# Shaping a nanobody against a VapC toxin

An aspartate near the end of a helix was the landmark of this site, a negative charge beside a largely hydrophobic surface. It belonged to our target, a bacterial VapC family toxin from a type II toxin-antitoxin system, and the binder was a 115-residue nanobody.

The target sequence: MRLLLDTNVLLWTLAGSPRIDSVRELILSEESEIFVSTASWWEIAIKASIGKLDADVKTLRIAANDSGFFDLPVLGVHTETLSNLPLLHRDPFDRLIVAQAITEPMRLLTSDAALGAYSALVHRI

The starting nanobody: QLQLVESGGGLVQAGGSMRLSCAASRNLFLYTMGWHRQAPGKQRELVAKITHRGTDYADSVKGRFTISRDNTKNTVYLQMNSLKVEDTAVYYCAAYSIKAKKEYWGQGTQVTVSS

Backbone model:
Amino acid sequence: MRLLLDTNVLLWTLAGSPRIDSVRELILSEESEIFVSTASWWEIAIKASIGKLDADVKTLRIAANDSGFFDLPVLGVHTETLSNLPLLHRDPFDRLIVAQAITEPMRLLTSDAALGAYSALVHRI
Amino acid sequence: QLQLVESGGGLVQAGGSMRLSCAASRNLFLYTMGWHRQAPGKQRELVAKITHRGTDYADSVKGRFTISRDNTKNTVYLQMNSLKVEDTAVYYCAAYSIKAKKEYWGQGTQVTVSS
């Protein structure tokens, strides 16, 4: 099973936050593969550069790689899917990540209830 | 890269107690943690392991040793009670990542049990 983490779930997973406890077994399963979008790394970099997040992207990418997470680059086909999404949510990073999940397909783990309206692939935690 | 540093070893009399600590360089959520030991001239053996589902122990230490973890401190402990001379070994902290299928090892700490 291929799991795509949104930006918050990625950060919580790397930090061992109790906020991911409901999906602990799913994440730790030997049958699951964990993916992280380049859009999430981009979002983290922007927020860190403007002081909205105390994080170092290089350190986090090393931790994700050491943890066995796979990078999911943003591809042109993902943007084709994005262009067809209804305007239900305004966060450009979240909308792109949802489009990637639909395109691949992957199950998207998120805490954001609004994203569930886009696809049955969205797994709200 | 994940780094593991053991501490708490030393000299102790038979029947005594000792607590080993293993400090990790980051959160251990994605890892199975364990303690191994290697006595002179012997192969390294698993002593105890801890997962999100529970703990498991070598028969030779059951009832005497307890593994635990403190996720807020990124630390794993081995409480060793009723120590015997045969418990003398270098004790190693180990981490196994299921996702990366990779093992990480500390440098070890000596435990010496004198009669």

Every structure and outcome here was a computed prediction, and none was measured at the bench.

That aspartate, target D66, began in a salt bridge with the binder's R26. Further along CDR1, F29 and L30 lay against the target, while CDR2 reached target E25 and CDR3 met the backbone between target I27 and S32. Each step mutated the best design so far, which I'll call the reference.

## CDR3 and the target's backbone

The first step was K99→H in CDR3, and its predicted consequence for complex formation was a gain. Lysine had hydrogen-bonded to the backbone of target I27, S29 and S32, and to the S32 side chain. Histidine kept the I27 and S32 backbone bonds and the contact with target G68, and added packing against S32 and I34. A polar ring apparently suited this spot, and H99 entered the reference.

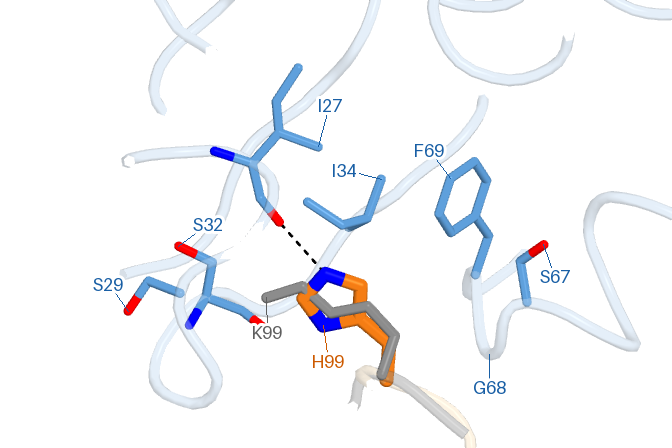
K99→H, with the old side chain in gray, the new one in orange, and target residues including I27, S32 and I34 in blue. Each close-up shows one of several predicted models, with close polar atoms joined by dashes; some don't hold up in repeat predictions, and the text doesn't count them.

Grafting S97→V onto the reference loosened its modelled grip on the target. This CDR3 serine had made a hydrogen bond to the backbone of target D66. Valine, lacking a hydroxyl, rested against target S67 instead, which seemed a poor exchange. Serine stayed.

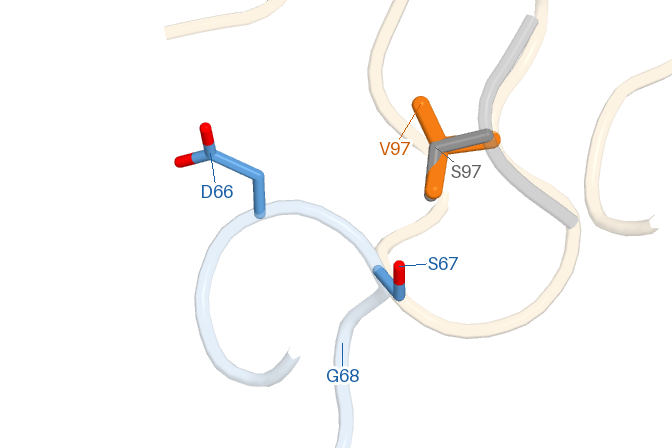
S97→V beside target D66, S67 and G68.

Under H99→I, predicted affinity moved sharply downward. Isoleucine lay against target S67, G68 and F69, giving up the hydrogen bonds to the I27 and S32 backbone. Both lysine and histidine had made those bonds, so this stretch of target probably needed a donor. Histidine was kept.

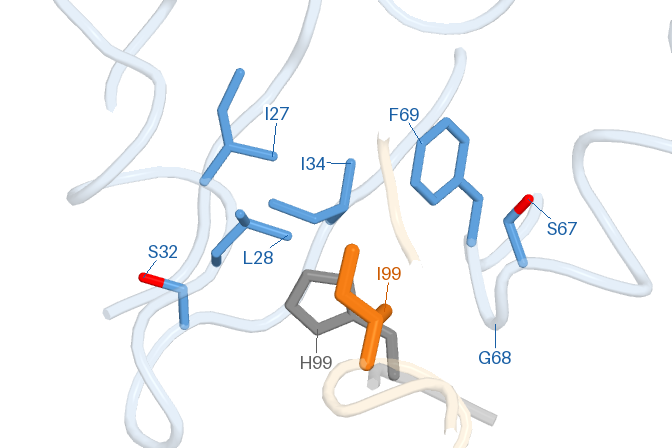
H99→I among target I27, S32, S67, G68 and F69.

## Where CDR1 and CDR2 met the target

Had N27→F been tested, it would have been expected to come out behind the reference. The CDR1 asparagine had hydrogen-bonded to the backbone of target A15, whereas phenylalanine only leaned on L14 and A15. The binder's F29 also lost touch with target I27. Extra hydrophobic surface apparently could not repay the lost bond, and asparagine remained.

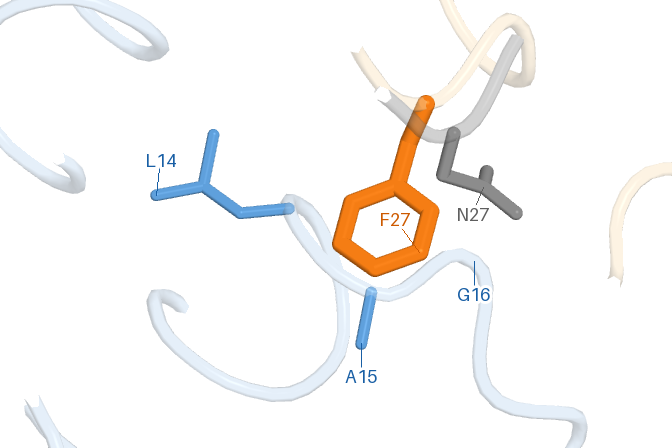
N27→F next to target L14, A15 and G16.

For H52→W in CDR2, the computed effect on complex formation was about nil. Histidine had hydrogen-bonded to target E25 and touched L28, while tryptophan spread over R24, E25 and L28 without that bond. Broader packing may have balanced the polar loss, and the reference stood.

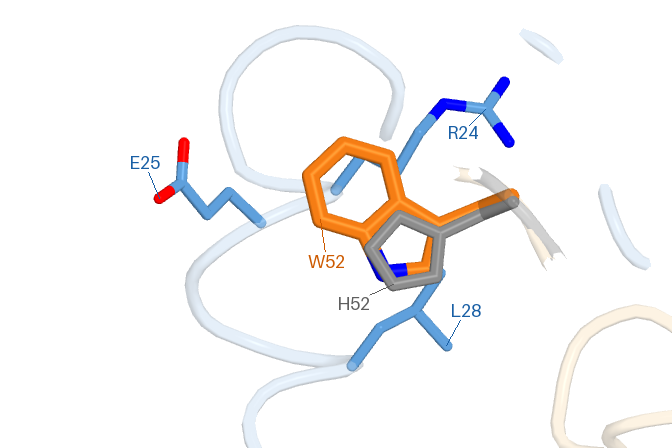
H52→W against target R24, E25 and L28.

Putting Y31→A into CDR1 greatly weakened the predicted hold on the target. The tyrosine had only grazed target D66 and S67, and alanine made no lasting contact, so direct contacts hardly explained a drop this large. Because the binder's N27, F29 and H52 also lost interactions, the ring may have braced the surrounding loops. It was retained.

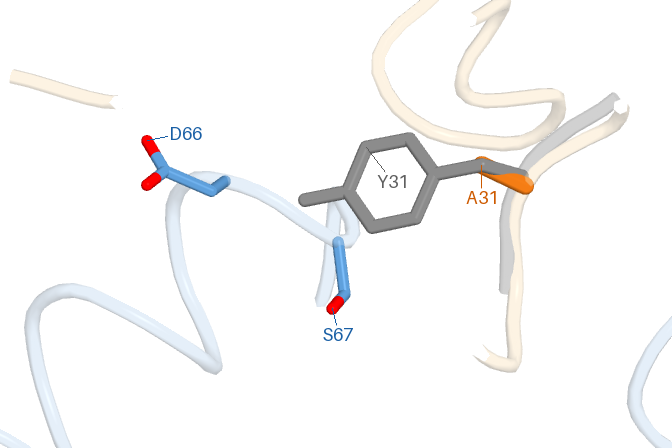
Y31→A near target D66 and S67.

With F29→V, also in CDR1, modelled affinity fell steeply. Phenylalanine had filled a patch formed by target T13, G16, I20, R24, I27 and L28, of which valine reached only G16. Valine was hydrophobic but presumably too short to cover this surface, and it was discarded.

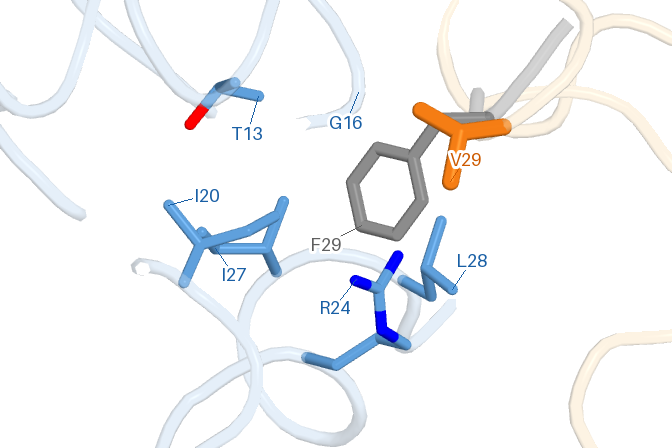
F29→V amid target T13, G16, I20, R24, I27 and L28.

The pair F29→L and S97→R was predicted to finish far behind the reference. No reliable binding arrangement emerged, so there were no new contacts to interpret. The binder had given up both its aromatic ring at 29 and the serine that bonded to the backbone of target D66. Either could have mattered, and neither mutation was kept.

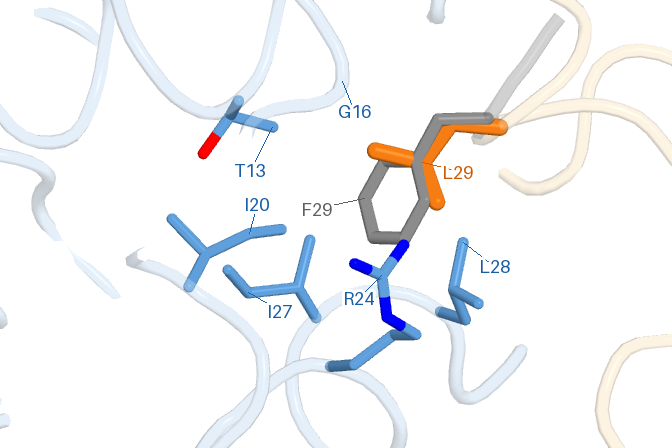
F29→L with target T13, G16, I20, R24, I27 and L28.

Next came L30→H with Y104→W, and the computed result was a large loss in complex formation. In CDR1, leucine had touched target T13 and F69, whereas histidine lay against L28 and S67. In CDR3, tryptophan pressed on target D66, which tyrosine had merely brushed. A polar ring may have suited the leucine's hydrophobic seat poorly, but the effects could not be separated. Both were dropped.

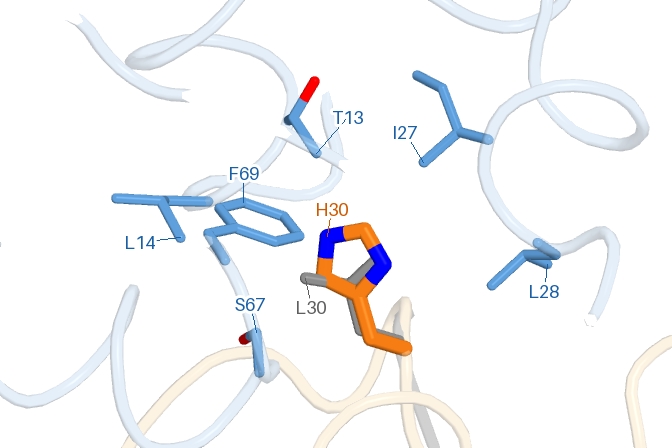
L30→H among target T13, L28, S67 and F69.

Introducing F29→E and L30→M together slackened the predicted grip. The new glutamate kept only G16 of the ring's packing partners on the target, but formed a salt bridge with R24. Methionine stretched across target I27, L28, S67 and F69, while the binder's N27 let go of target A15. The new contacts may explain why this cost less than valine at 29, but the pair was not adopted.

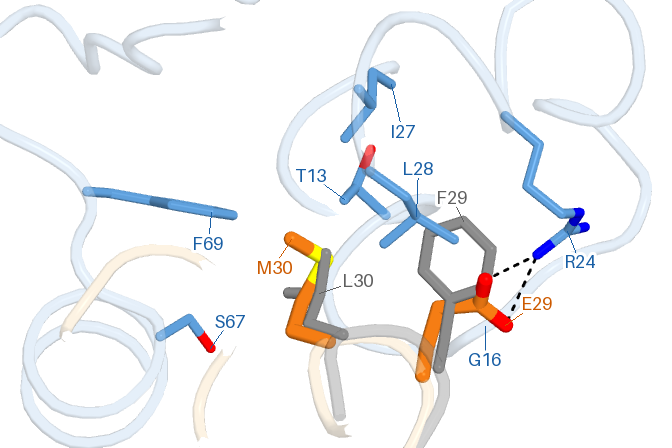
F29→E and L30→M with target G16, R24, I27, L28, S67 and F69.

## Around target D66 and the edges of the site

Under T51→S and K102→R, the expected affinity moved upward. Position 51 in CDR2 had no stable target contact before or after. In CDR3, arginine hydrogen-bonded to the backbone of target N65, where lysine had found no steady partner. The binder's Y104 also engaged target D66, although CDR2 lost its polar links to target E25. Arginine looked the likelier contributor, but it was never tried alone. Both mutations joined the reference.

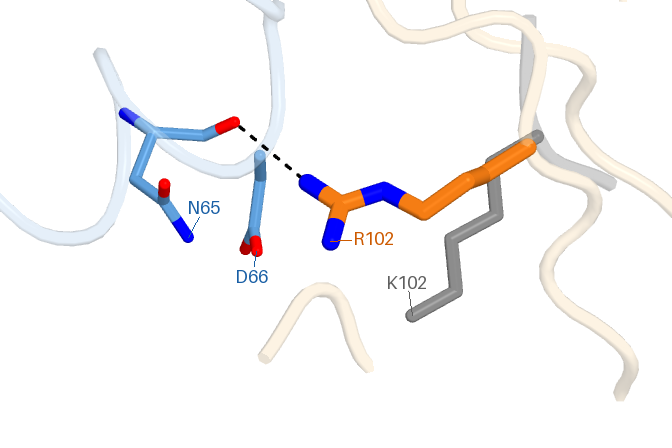
K102→R beside target N65 and D66.

A design carrying R26→K and F29→R was forecast to trail the new reference badly. It could not be placed on the target with confidence. Binder R26 had paired with target D66, and F29 had covered the hydrophobic patch. A positive charge close to target R24 could have been unfavorable, though that remained conjecture, and both CDR1 mutations were set aside.

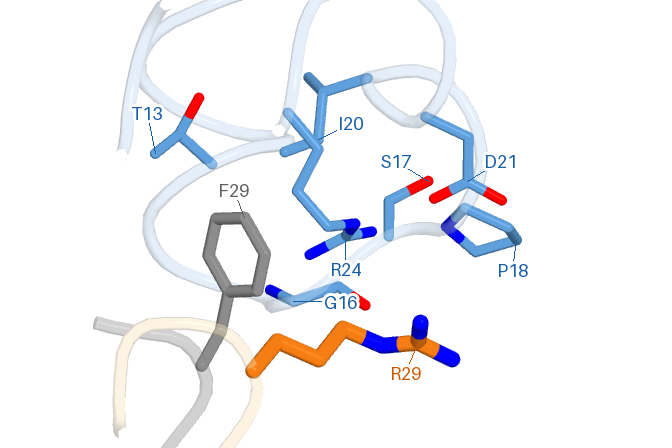
F29→R with target T13, G16, I20, D21 and R24.

R26→N with L30→V brought a predicted loss in complex formation. Asparagine still touched target A63 but had no charge to pair with D66. Valine kept target S67 and F69 and exchanged T13 for L28, while the binder's S97 lost its bond to the D66 backbone. The weaker hold around that aspartate was a plausible cause, though the shorter side chain at 30 may have shared the blame. Neither went forward.

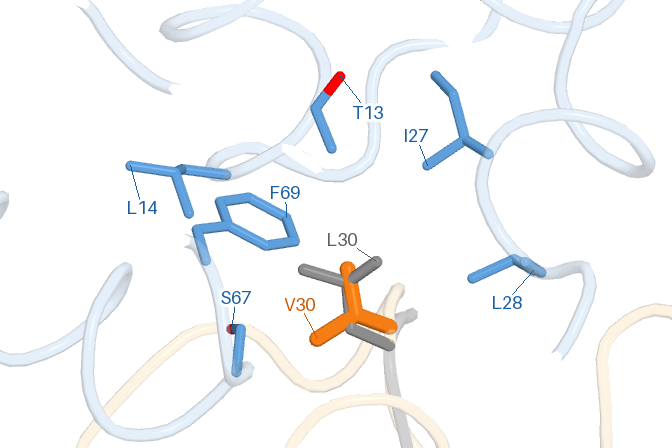
L30→V near target T13, L28, S67 and F69.

Adding E103→Y to the reference tightened its modelled grip. Neither residue at this CDR3 position made steady contact with the target, and the visible gain lay elsewhere, in a hydrogen bond from the binder's Y31 to target S67. The contacts did not reveal how this arose, though a change in loop shape or charge was possible. Y103 was carried forward.

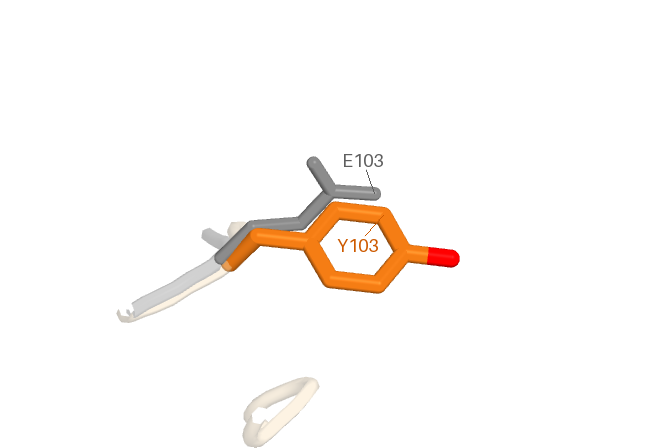
E103→Y, with no target residue near enough to be drawn.

## The CDR3 face and its CDR1 neighbors

With H99→K, a return to the starting residue, computed affinity went down. Lysine recovered its hydrogen bonds to the target's S29 backbone and S32 side chain, but surrendered the packing on S32 and I34. As in the first step, the ring's fit seemed worth more than additional hydrogen bonds, and histidine stayed.

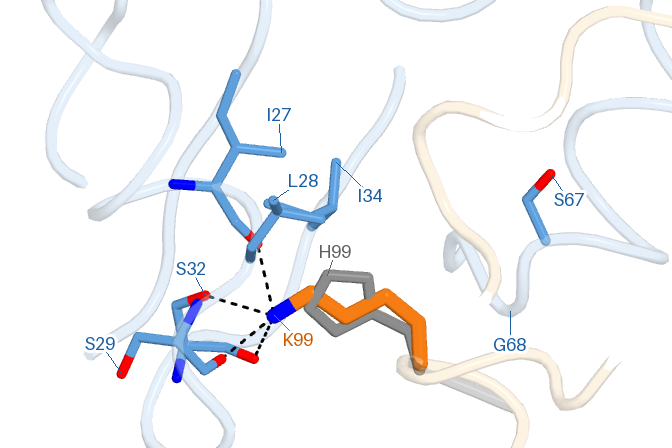
H99→K alongside target I27, S29, S32, I34 and G68.

R26→K combined with Y104→P was expected to land far behind the reference. Lysine preserved the salt bridge to target D66 but not arginine's packing on A63 and D66. Proline lost all of tyrosine's contacts with that aspartate, and the binder's framework residue L2 lost its backbone bond there too. Proline may also have distorted CDR3, but neither mutation was tried alone, and both were rejected.

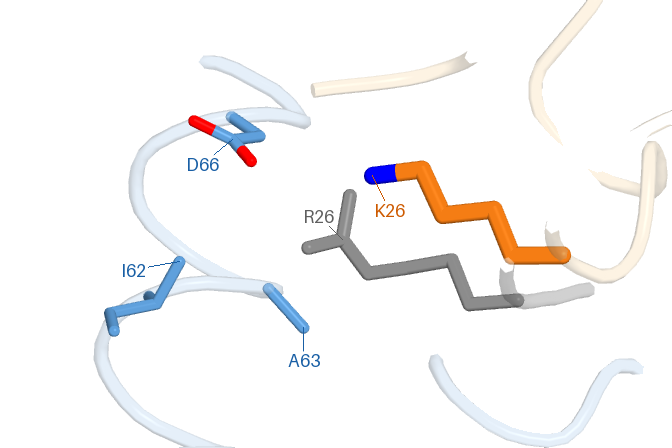
R26→K facing target I62, A63 and D66.

For I98→T in CDR3, the modelled consequence was a loss in binding. Isoleucine had spanned target L28 and E30, while the smaller, more polar threonine touched only E30. The binder's S97 and Y104 also lost hydrogen bonds to target D66, suggesting that the hydrophobic contact helped seat the loop. Isoleucine remained.

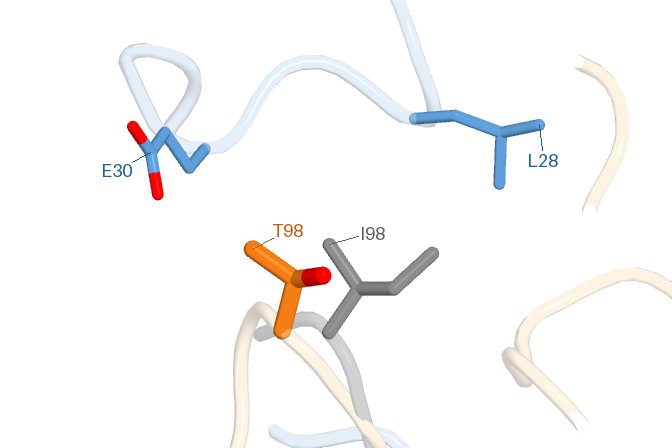
I98→T next to target L28 and E30.

Building A100→L into CDR3 severely loosened the predicted grip. Alanine had sat lightly by target D66, S67 and G68, and leucine pressed against D66 and G68. Meanwhile the binder's L2, R26 and L30 lost contacts with target D66, A63 and S67, respectively. The added bulk probably wedged the surfaces apart, and alanine was kept.

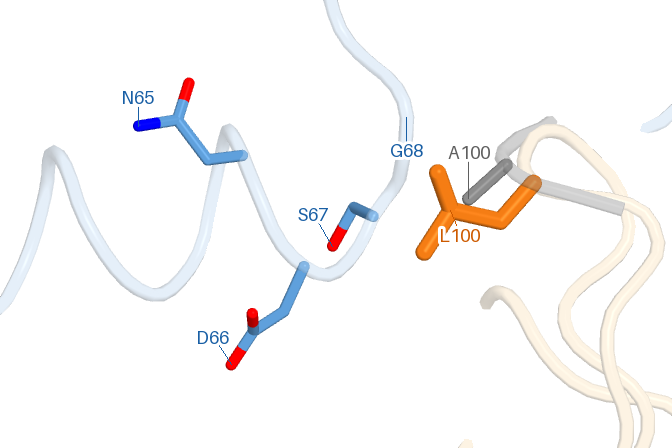
A100→L against target N65, D66, S67 and G68.

Under L30→S in CDR1, expected affinity dropped a long way. Serine hydrogen-bonded to target S67, but leucine's packing on T13, S67 and F69 disappeared, as did the bond from the binder's Y31 to S67. Here position 30 was changed alone, and the result suggested a need for hydrophobic bulk. Leucine stayed.

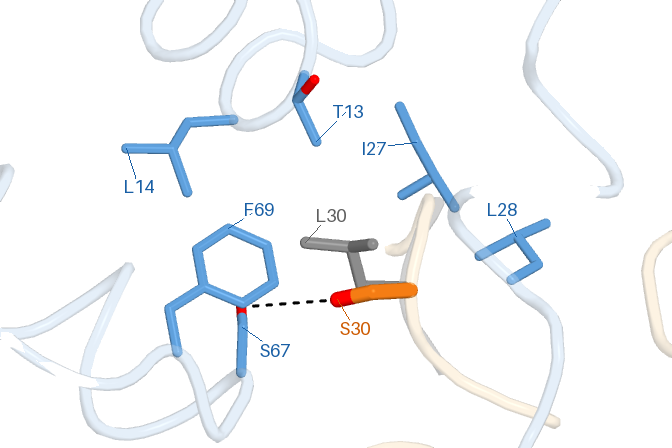
L30→S among target T13, L28, S67 and F69.

## The interface as a whole

The best design overall carried T51→S, K99→H, K102→R and E103→Y. It was predicted to bind far better than the starting nanobody, and its interface was modelled with confidence.

The final sequence: QLQLVESGGGLVQAGGSMRLSCAASRNLFLYTMGWHRQAPGKQRELVAKISHRGTDYADSVKGRFTISRDNTKNTVYLQMNSLKVEDTAVYYCAAYSIHAKRYYWGQGTQVTVSS

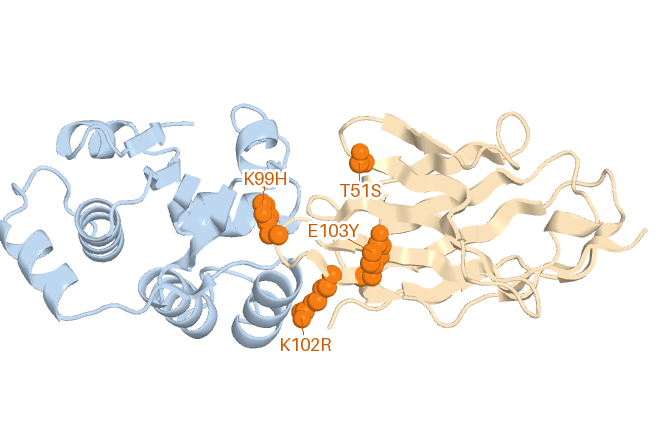
The final complex, with the target in pale blue, the binder in pale orange, and side chains that differ from the start as orange spheres.

So what did this target want from a binder? On its hydrophobic surface, the predictions favored a large aromatic side chain at binder position 29, leucine at 30 and isoleucine at 98. Along its exposed backbone, they favored hydrogen-bonding partners: asparagine at 27, serine at 97 and histidine at 99, where the ring could both bond and pack.

Around target D66, the favored arrangement had binder arginines at 26 and 102, both ending in salt bridges, and tyrosine at 104, although these positions were only ever mutated alongside others. Tyrosines at 31 and 103 were also preferred despite little or no direct contact, while 52 tolerated a larger ring.

The predictions argued against shrinking the binder's side chains at 29, 30 or 31, adding bulk at 100 and, less certainly, placing a charge at 29. They also consistently disfavored trading a hydrogen bond to the target's backbone for hydrophobic contact alone.